# Side-chain substitutions in a minibinder against a 2'-5' RNA ligase family protein

The binder covered a surface of the 2'-5' RNA ligase family protein from *Sphingomonas daechungensis* where strands, a proline- and glycine-rich loop and a helical flank came together. Aromatic and aliphatic side chains lined much of this site, with histidines and other polar residues among them.

Target sequence: MPQSVIAIDVLLEPDERMLAQAERNNARFREAYPDGFALDEQHRPHITLLQCFVGSEDLDAIGEAMGKVVRDANLGDLQLDADRFYYAPGPGAGVAGICSPLTPELEALQSAVIAAAAPFTVPTATIEAFTGGHGNPAFDAALINYVSTFSEEQAGARFNPHVSTGIAPTDYLDRMVAEPFEPFEYGLASAAIYQLGPFGTAARLIRRWDLTA

Starting binder sequence: EESKVEKLFKAAKEELKDASEEAKEILESAEEDYKESGSDDDDNFEELFFPLFFLKLSEEGFPGFSLI

The 68-residue binder met this surface mainly through its third helix and C-terminal loop. Each trial altered the parent, meaning the best design up to that point, and all substitutions refer to the binder. Every structure and binding effect described here was computed, and none was measured.

## Trial 1: p.Ala30Gly/p.Glu46Asp/p.Phe62Pro

Binder Ala30 lay against target Phe139, Glu46 only grazed the target, and Phe62 rested on target Tyr86, Ala88 and Pro89. With glycine, aspartate and proline in their places, the complex was predicted to be about as tight as before, and the parent was kept. The Gly30 backbone hydrogen-bonded to target Asn136, Asp46 bonded to target His43, and Pro62 moved to target Glu153. These contacts may have offset the lost packing.

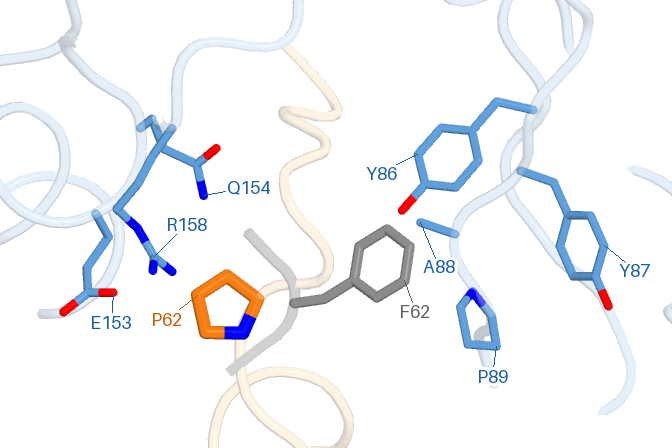
The site of p.Phe62Pro with target Tyr86, Ala88, Pro89 and Glu153, showing the old side chain in gray, the new one in orange and target residues in blue. Here and below, any dashes link polar atoms that lie close in one sampled model; only those that persist from model to model count as bonds in the text.

## Trial 2: p.Leu55Tyr/p.Lys56Asn/p.Phe62Ser

Binder Leu55 touched target Phe139, while Lys56 and Phe62 flanked target Pro89, the lysine also bonding to the target Gly90 backbone. Predicted binding after their replacement was far weaker, and the variant was discarded. It could not be placed reliably on the target, so the cause remained uncertain, although asparagine and serine offered little nonpolar surface for covering a proline.

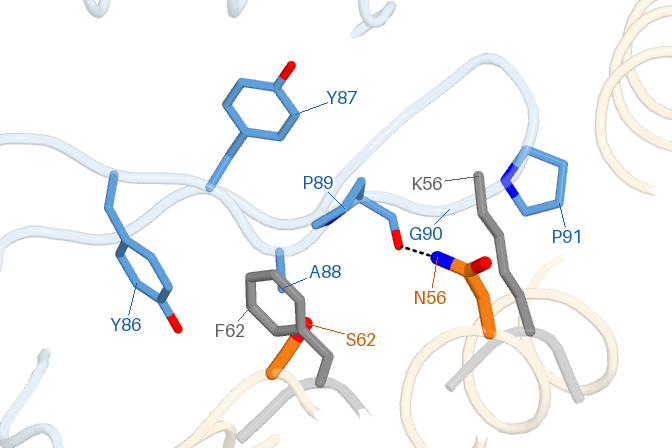
p.Phe62Ser and p.Lys56Asn beside target Tyr86, Ala88, Pro89 and Gly90.

## Trial 3: p.Pro51Leu/p.Leu52Phe

In the third helix, binder Pro51 and Leu52 both contacted target Phe139, and Leu52 also reached target Pro91. Enlarging both left a weaker predicted binder, so the parent stayed. Leu51 added target Asn136, but Phe52 kept only Pro91, and the binder's second helix lost contact with Phe139. That rearrangement may have cost more than it supplied.

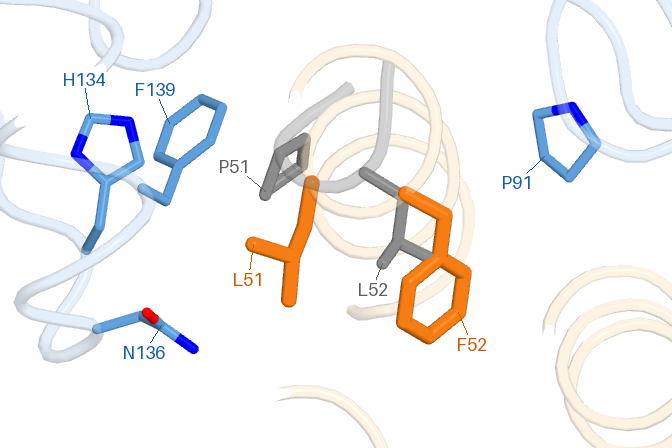
p.Pro51Leu and p.Leu52Phe with target Pro91, Asn136 and Phe139.

## Trial 4: p.Pro51Leu/p.Pro63His

Leucine again replaced binder Pro51 at target Phe139, while histidine replaced Pro63, which skimmed target Glu153 and Gln154. The computed outcome was a stabilized complex, and this variant became the parent. Leu51 retained Phe139, and His63 settled against Glu153. Leucine generally suits helices better than proline, and histidine offers a polar partner to glutamate, but their contributions were not separated.

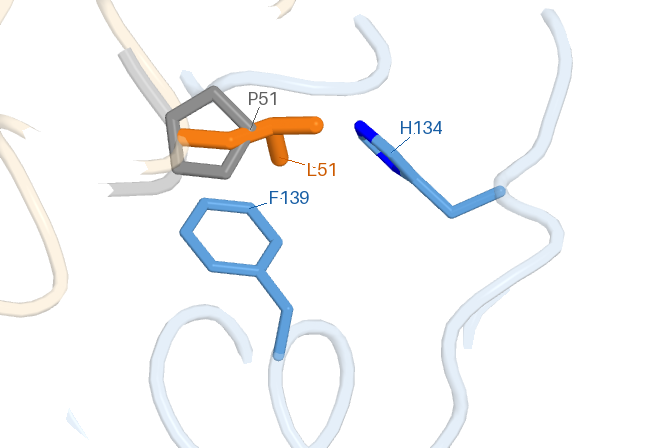
p.Pro51Leu near target His134 and Phe139.

## Trial 5: p.Lys4Arg/p.Glu15Asp/p.Glu47Asn

Binder Lys4 formed a salt bridge with target Asp35, Glu15 touched target Pro91 and bonded to the Gly92 backbone, and Glu47 lay on target Phe199. Following their substitution, the modelled complex was less stable and was set aside. Arg4 and Asn47 preserved their contacts, but the shorter Asp15 scarcely reached the target loop. Binder Phe62 also left its strand contacts, so lost reach was only one possible cause.

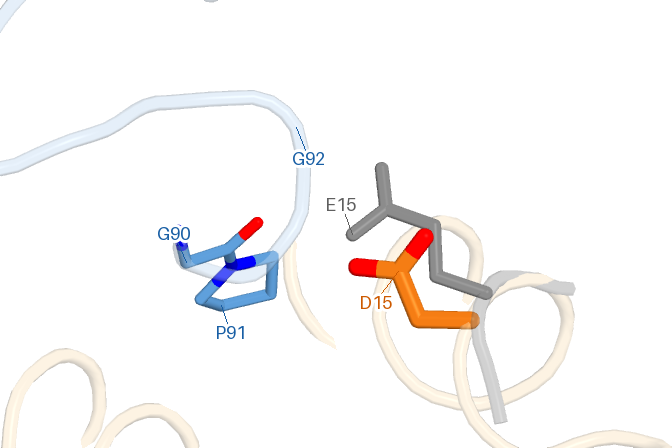
p.Glu15Asp beside target Gly90, Pro91 and Gly92.

## Trial 6: p.Phe65Trp/p.Leu67Ile

In the binder's terminal loop, Phe65 rested on target Ala88 and Val95, while Leu67 touched target Gly200 and made a backbone bond to target His46. Tryptophan and isoleucine made no appreciable difference to predicted binding, and neither was retained here. Trp65 spread across target Tyr86, Ala96, Gly97 and His162, but binder Ile68 lost target Phe37 and Ser164, perhaps cancelling the gain.

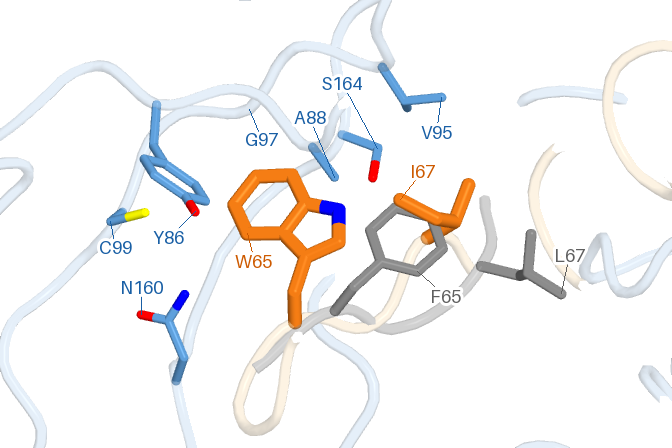
p.Phe65Trp and p.Leu67Ile with target Tyr86, Ala88, Val95, Gly97 and Ser164.

## Trial 7: p.Phe54Leu/p.Lys56Ile/p.Phe65Trp

Binder Phe54 contacted target Phe139, Leu143 and Tyr146, Lys56 lay along target Pro89 and Gly90, and Phe65 covered target Ala88 and Val95. The complex bearing all three substitutions was predicted to be tighter, and it became the parent. Leu54 traded Phe139 for target Ala142, Ile56 met target Gly90 and Pro91, and Trp65 extended to target Tyr86, Ala96 and His162. Better nonpolar fit plausibly explained the combined gain.

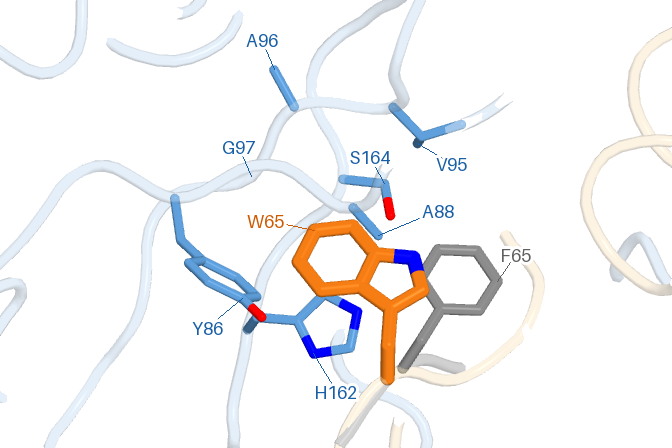
p.Phe65Trp among target Tyr86, Ala88, Val95, Ala96 and His162.

## Trial 8: p.Phe49Leu/p.Leu51Tyr

Binder Phe49 spanned target Pro91, Ala93, Val95 and Ile167, and Leu51 touched target Asn136, Phe139 and Phe199. Binding after these substitutions was expected to be much weaker, and both were dropped. Leu49 made only glancing contact, suggesting that this hydrophobic patch needed the larger ring. Tyr51 sat on target Ala138 and Phe139, which the binder's second helix no longer reached.

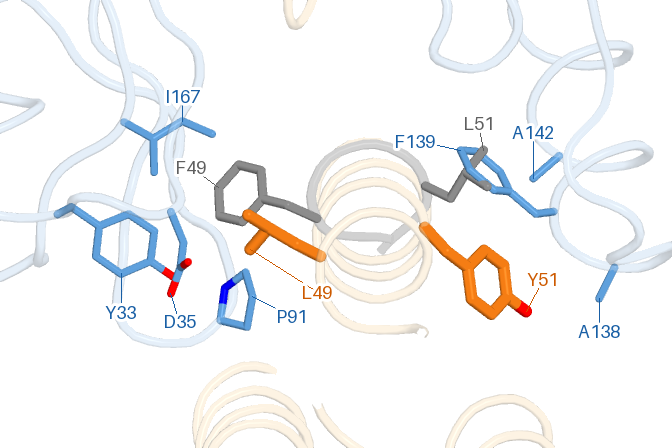
p.Phe49Leu and p.Leu51Tyr with target Pro91, Ala138, Phe139 and Ile167.

## Trial 9: p.Leu48Ile/p.Phe50Met/p.Leu67Val

Binder Leu48 was peripheral, Phe50 contacted target Phe37, Ile167 and Phe199, and Leu67 touched target Gly200. The substitutions left an equally good binder in prediction, and the parent was unchanged. Ile48 stayed peripheral, Met50 kept Ile167 and Phe199, and Val67 kept Gly200. Flexible, nonpolar methionine apparently supplied much of what the ring had.

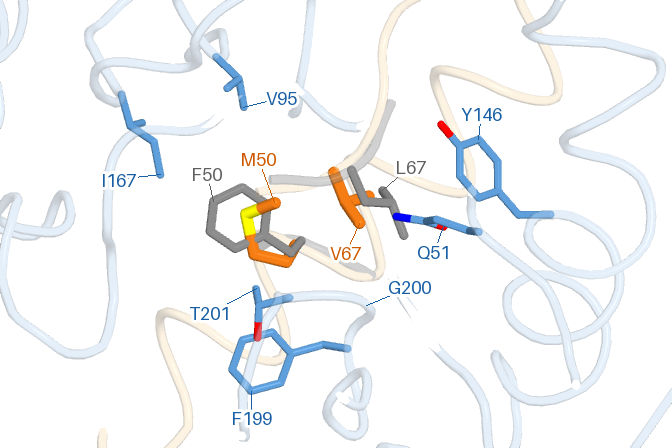
p.Leu67Val and p.Phe50Met near target Ile167, Phe199 and Gly200.

## Trial 10: p.Ala11Met/p.Glu46Asn/p.Leu67Val

Binder Ala11 faced target Pro91, Glu46 hydrogen-bonded to target His43 and touched Phe199, and Leu67 lay at target Gly200. The predicted outcome was destabilization, so the parent stood. Met11 added target Gly92 and Val67 held its contact, but Asn46 lost both partners. Since valine had been tolerated in trial 9, the missing carboxylate or the bulkier residue 11 seemed likelier causes.

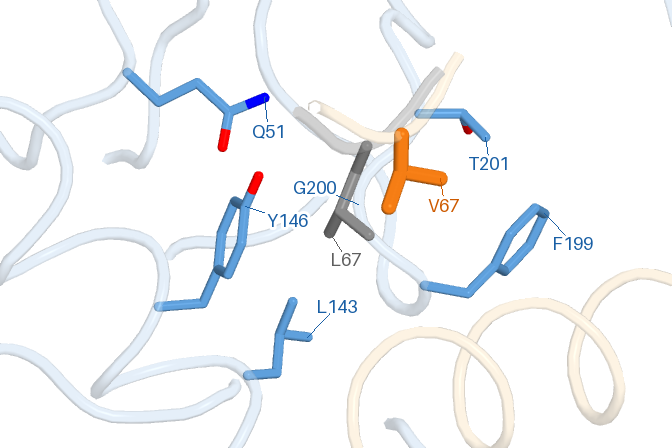
p.Leu67Val near target Tyr146, Phe199 and Gly200.

## Trial 11: p.Lys4Ser/p.Ala30Ser/p.Phe53Leu

Binder Lys4 paired with target Asp35, Ala30 touched target Phe139, and Phe53 covered target Ala88, Pro89 and Val95. Following substitution, the complex was computed to be less stable and was not pursued. Ser30 kept its contact, but Ser4 replaced the salt bridge with a hydrogen bond, and Leu53 retained only Ala88. Lost charge pairing and reduced coverage could both have contributed.

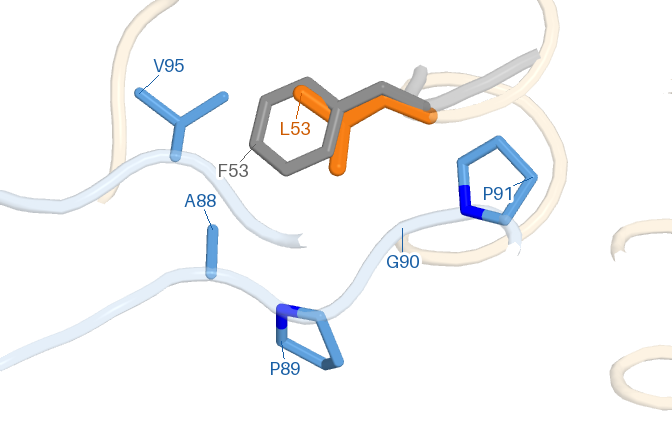
p.Phe53Leu with target Ala88, Pro89 and Val95.

## Trial 12: p.Ala30Tyr/p.Ile56Tyr/p.Ser66Tyr

Tyrosine replaced binder Ala30 at target Phe139, Ile56 at target Gly90 and Pro91, and Ser66 at target Thr48. This made predicted binding far weaker, and the parent was retained. No dependable binding arrangement emerged. Crowding where alanine or serine had fitted was plausible, but could not be traced to one position.

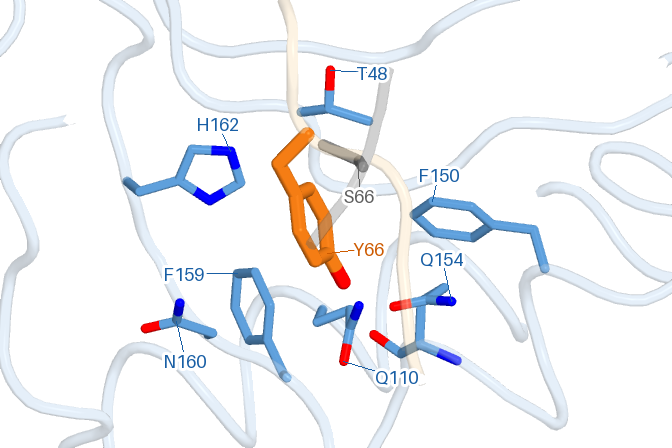
p.Ser66Tyr laid onto the parent's pose, near target Thr48, Phe150, Gln154 and His162.

## Trial 13: p.Leu8Tyr/p.Ile68Trp

Binder Leu8 lay on target Pro91, and the terminal Ile68 contacted target Phe37, Ser164 and Thr201. With both made aromatic, the complex was predicted to be much looser and was rejected. Yet Tyr8 gained a hydrogen bond to target Tyr33, and Trp68 added target His43 and Val95. These contacts did not explain the result, though losses elsewhere at target Phe139 and Phe199 suggested that the bulk had shifted the binder.

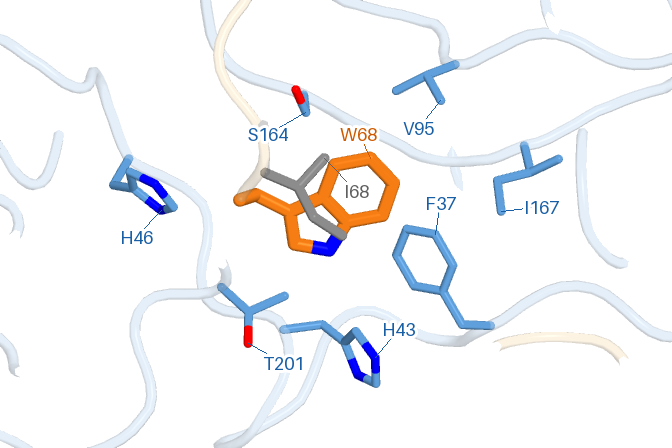
p.Ile68Trp among target Phe37, His43, Val95, Ser164 and Thr201.

## Trial 14: p.Glu1Met/p.Glu2Leu/p.Glu46Pro

Binder Glu1 and Glu2 had no lasting target contact, whereas Glu46 engaged target His43 and Phe199. Modelled binding after their replacement was much weaker, and the variant was abandoned. None of the new residues held a contact. Losing the bond to His43 may have mattered, as in trial 10, although proline's backbone constraint or the altered N-terminus could also have contributed.

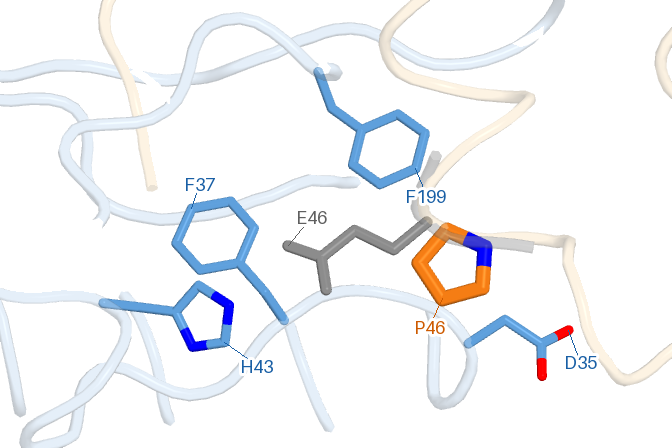
p.Glu46Pro near target Asp35, Phe37, His43 and Phe199.

## Trial 15: p.Ala11Leu/p.Phe50Tyr

Binder Ala11 adjoined target Pro91, and Phe50 sat among target Phe37, Ile167 and Phe199. Leucine and tyrosine left a binder predicted to be weaker, so neither was kept. Leu11 reached target Gly92, while Tyr50 exchanged Ile167 for target Thr201. A hydroxyl may have suited this nonpolar patch poorly, but enlargement at position 11 had also accompanied the loss in trial 10.

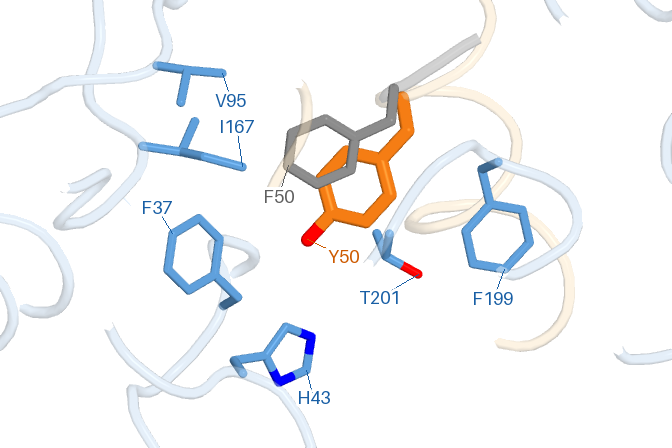
p.Phe50Tyr with target Phe37, Ile167, Phe199 and Thr201.

## Trial 16: p.Leu52Phe/p.Ile68Val

Binder Leu52 touched target Phe139, and Ile68 touched target Phe37, Ser164 and Thr201. The computed outcome of this pair was strong destabilization, and the parent remained. Phe52 turned to target Pro91, and Val68 lost Ser164. As in trial 3, the binder's second helix left Phe139, a loss that the new contact from binder Phe50 apparently did not repay in this sequence.

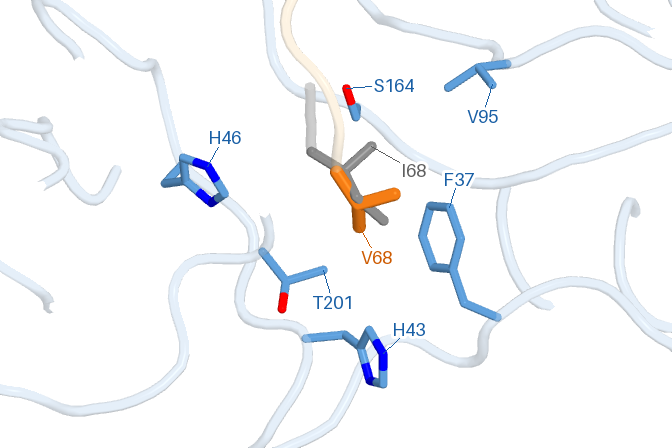
p.Ile68Val near target Phe37, Ser164 and Thr201.

## Trial 17: p.Leu52Phe/p.Phe62Ile/p.Ile68Val

The same substitutions at binder Leu52 and Ile68 were joined by isoleucine in place of Phe62, which rested on target Pro89. Following this combination, the predicted complex was more stable, and it became the parent. Ile62 kept Pro89, Phe52 lay on target Pro91, and Val68 added target His43. Only p.Phe62Ile distinguished this variant from trial 16, so it accounted for the reversal in this background. The smaller side chain may have let the loop seat better, but the similar contacts left this unexplained.

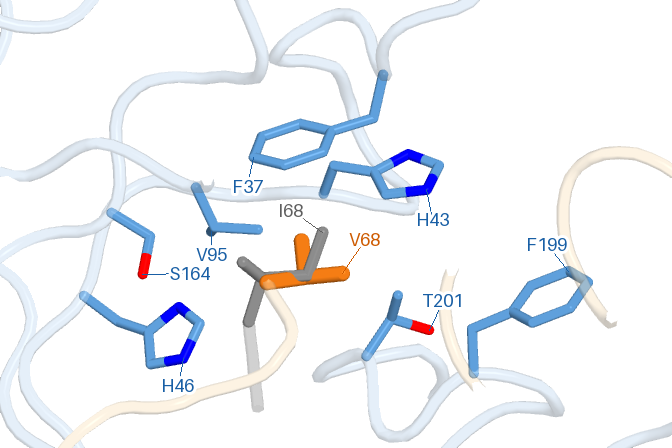
p.Ile68Val with target Phe37, His43 and Thr201.

## Trial 18: p.Leu8Ile/p.Ala30Gln/p.Leu67Ile

Binder Leu8 touched target Pro91, Ala30 now lacked a persistent partner, and Leu67 lay against target Phe139 and Tyr146. The substitutions made predicted binding no different and were not adopted. Ile8 kept Pro91, and Gln30 hydrogen-bonded to target Asn136, possibly balancing the looser fit of Ile67.

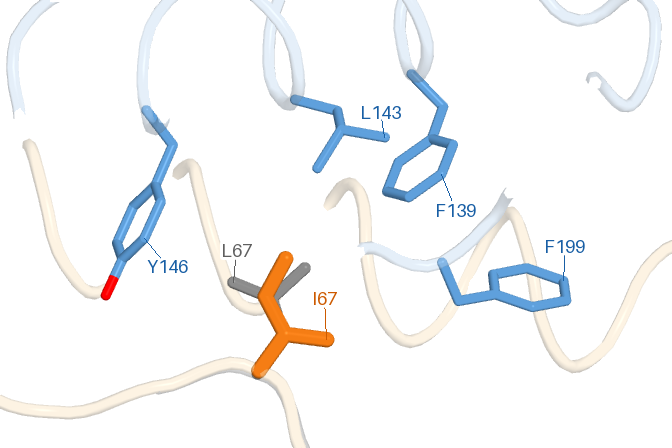
p.Leu67Ile near target Phe139, Leu143, Tyr146 and Phe199.

## The resulting design and what the predictions favor

The best design came from trial 17 and carried p.Pro51Leu/p.Leu52Phe/p.Phe54Leu/p.Lys56Ile/p.Phe62Ile/p.Pro63His/p.Phe65Trp/p.Ile68Val. It was predicted to bind far better than the starting design, with a confidently modelled interface.

Final binder sequence: EESKVEKLFKAAKEELKDASEEAKEILESAEEDYKESGSDDDDNFEELFFLFFLLILSEEGIHGWSLV

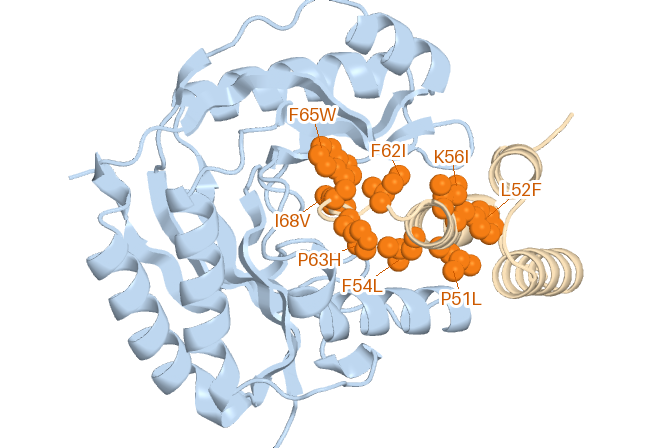
The whole final complex, with the target in pale blue, the binder in pale orange and side chains that differ from the start as orange spheres.

The predictions favored a hydrophobic third helix, with binder Phe49 and Phe53 covering the target surface around Pro89, Pro91 and Val95. Position 50 suited a nonpolar side chain against target Ile167. Binder Leu51 and Leu54 met the target's helical flank at Phe139 and Tyr146, while Ile56 lay along its proline-rich loop. Phe52 was favored only in the design that also carried Ile62.

In the terminal loop, the favored arrangement placed binder His63 against target Glu153, Trp65 across the strands, Ser66 in hydrogen bonds with target His162 and Ser164, and a small aliphatic residue at 68 against target Phe37. Position 67 tolerated leucine, isoleucine or valine. At the rim, the predictions supported a positive charge at binder position 4 for target Asp35 and an acidic residue at 46.

Disfavored designs had leucine at binder position 49 or 53, lacked the acid at 46, enlarged Ala11, put small polar residues at 56 and 62, introduced tyrosine, or ended in tryptophan. Because substitutions came in groups, these preferences were inferences, and additional contacts alone did not ensure stronger predicted binding.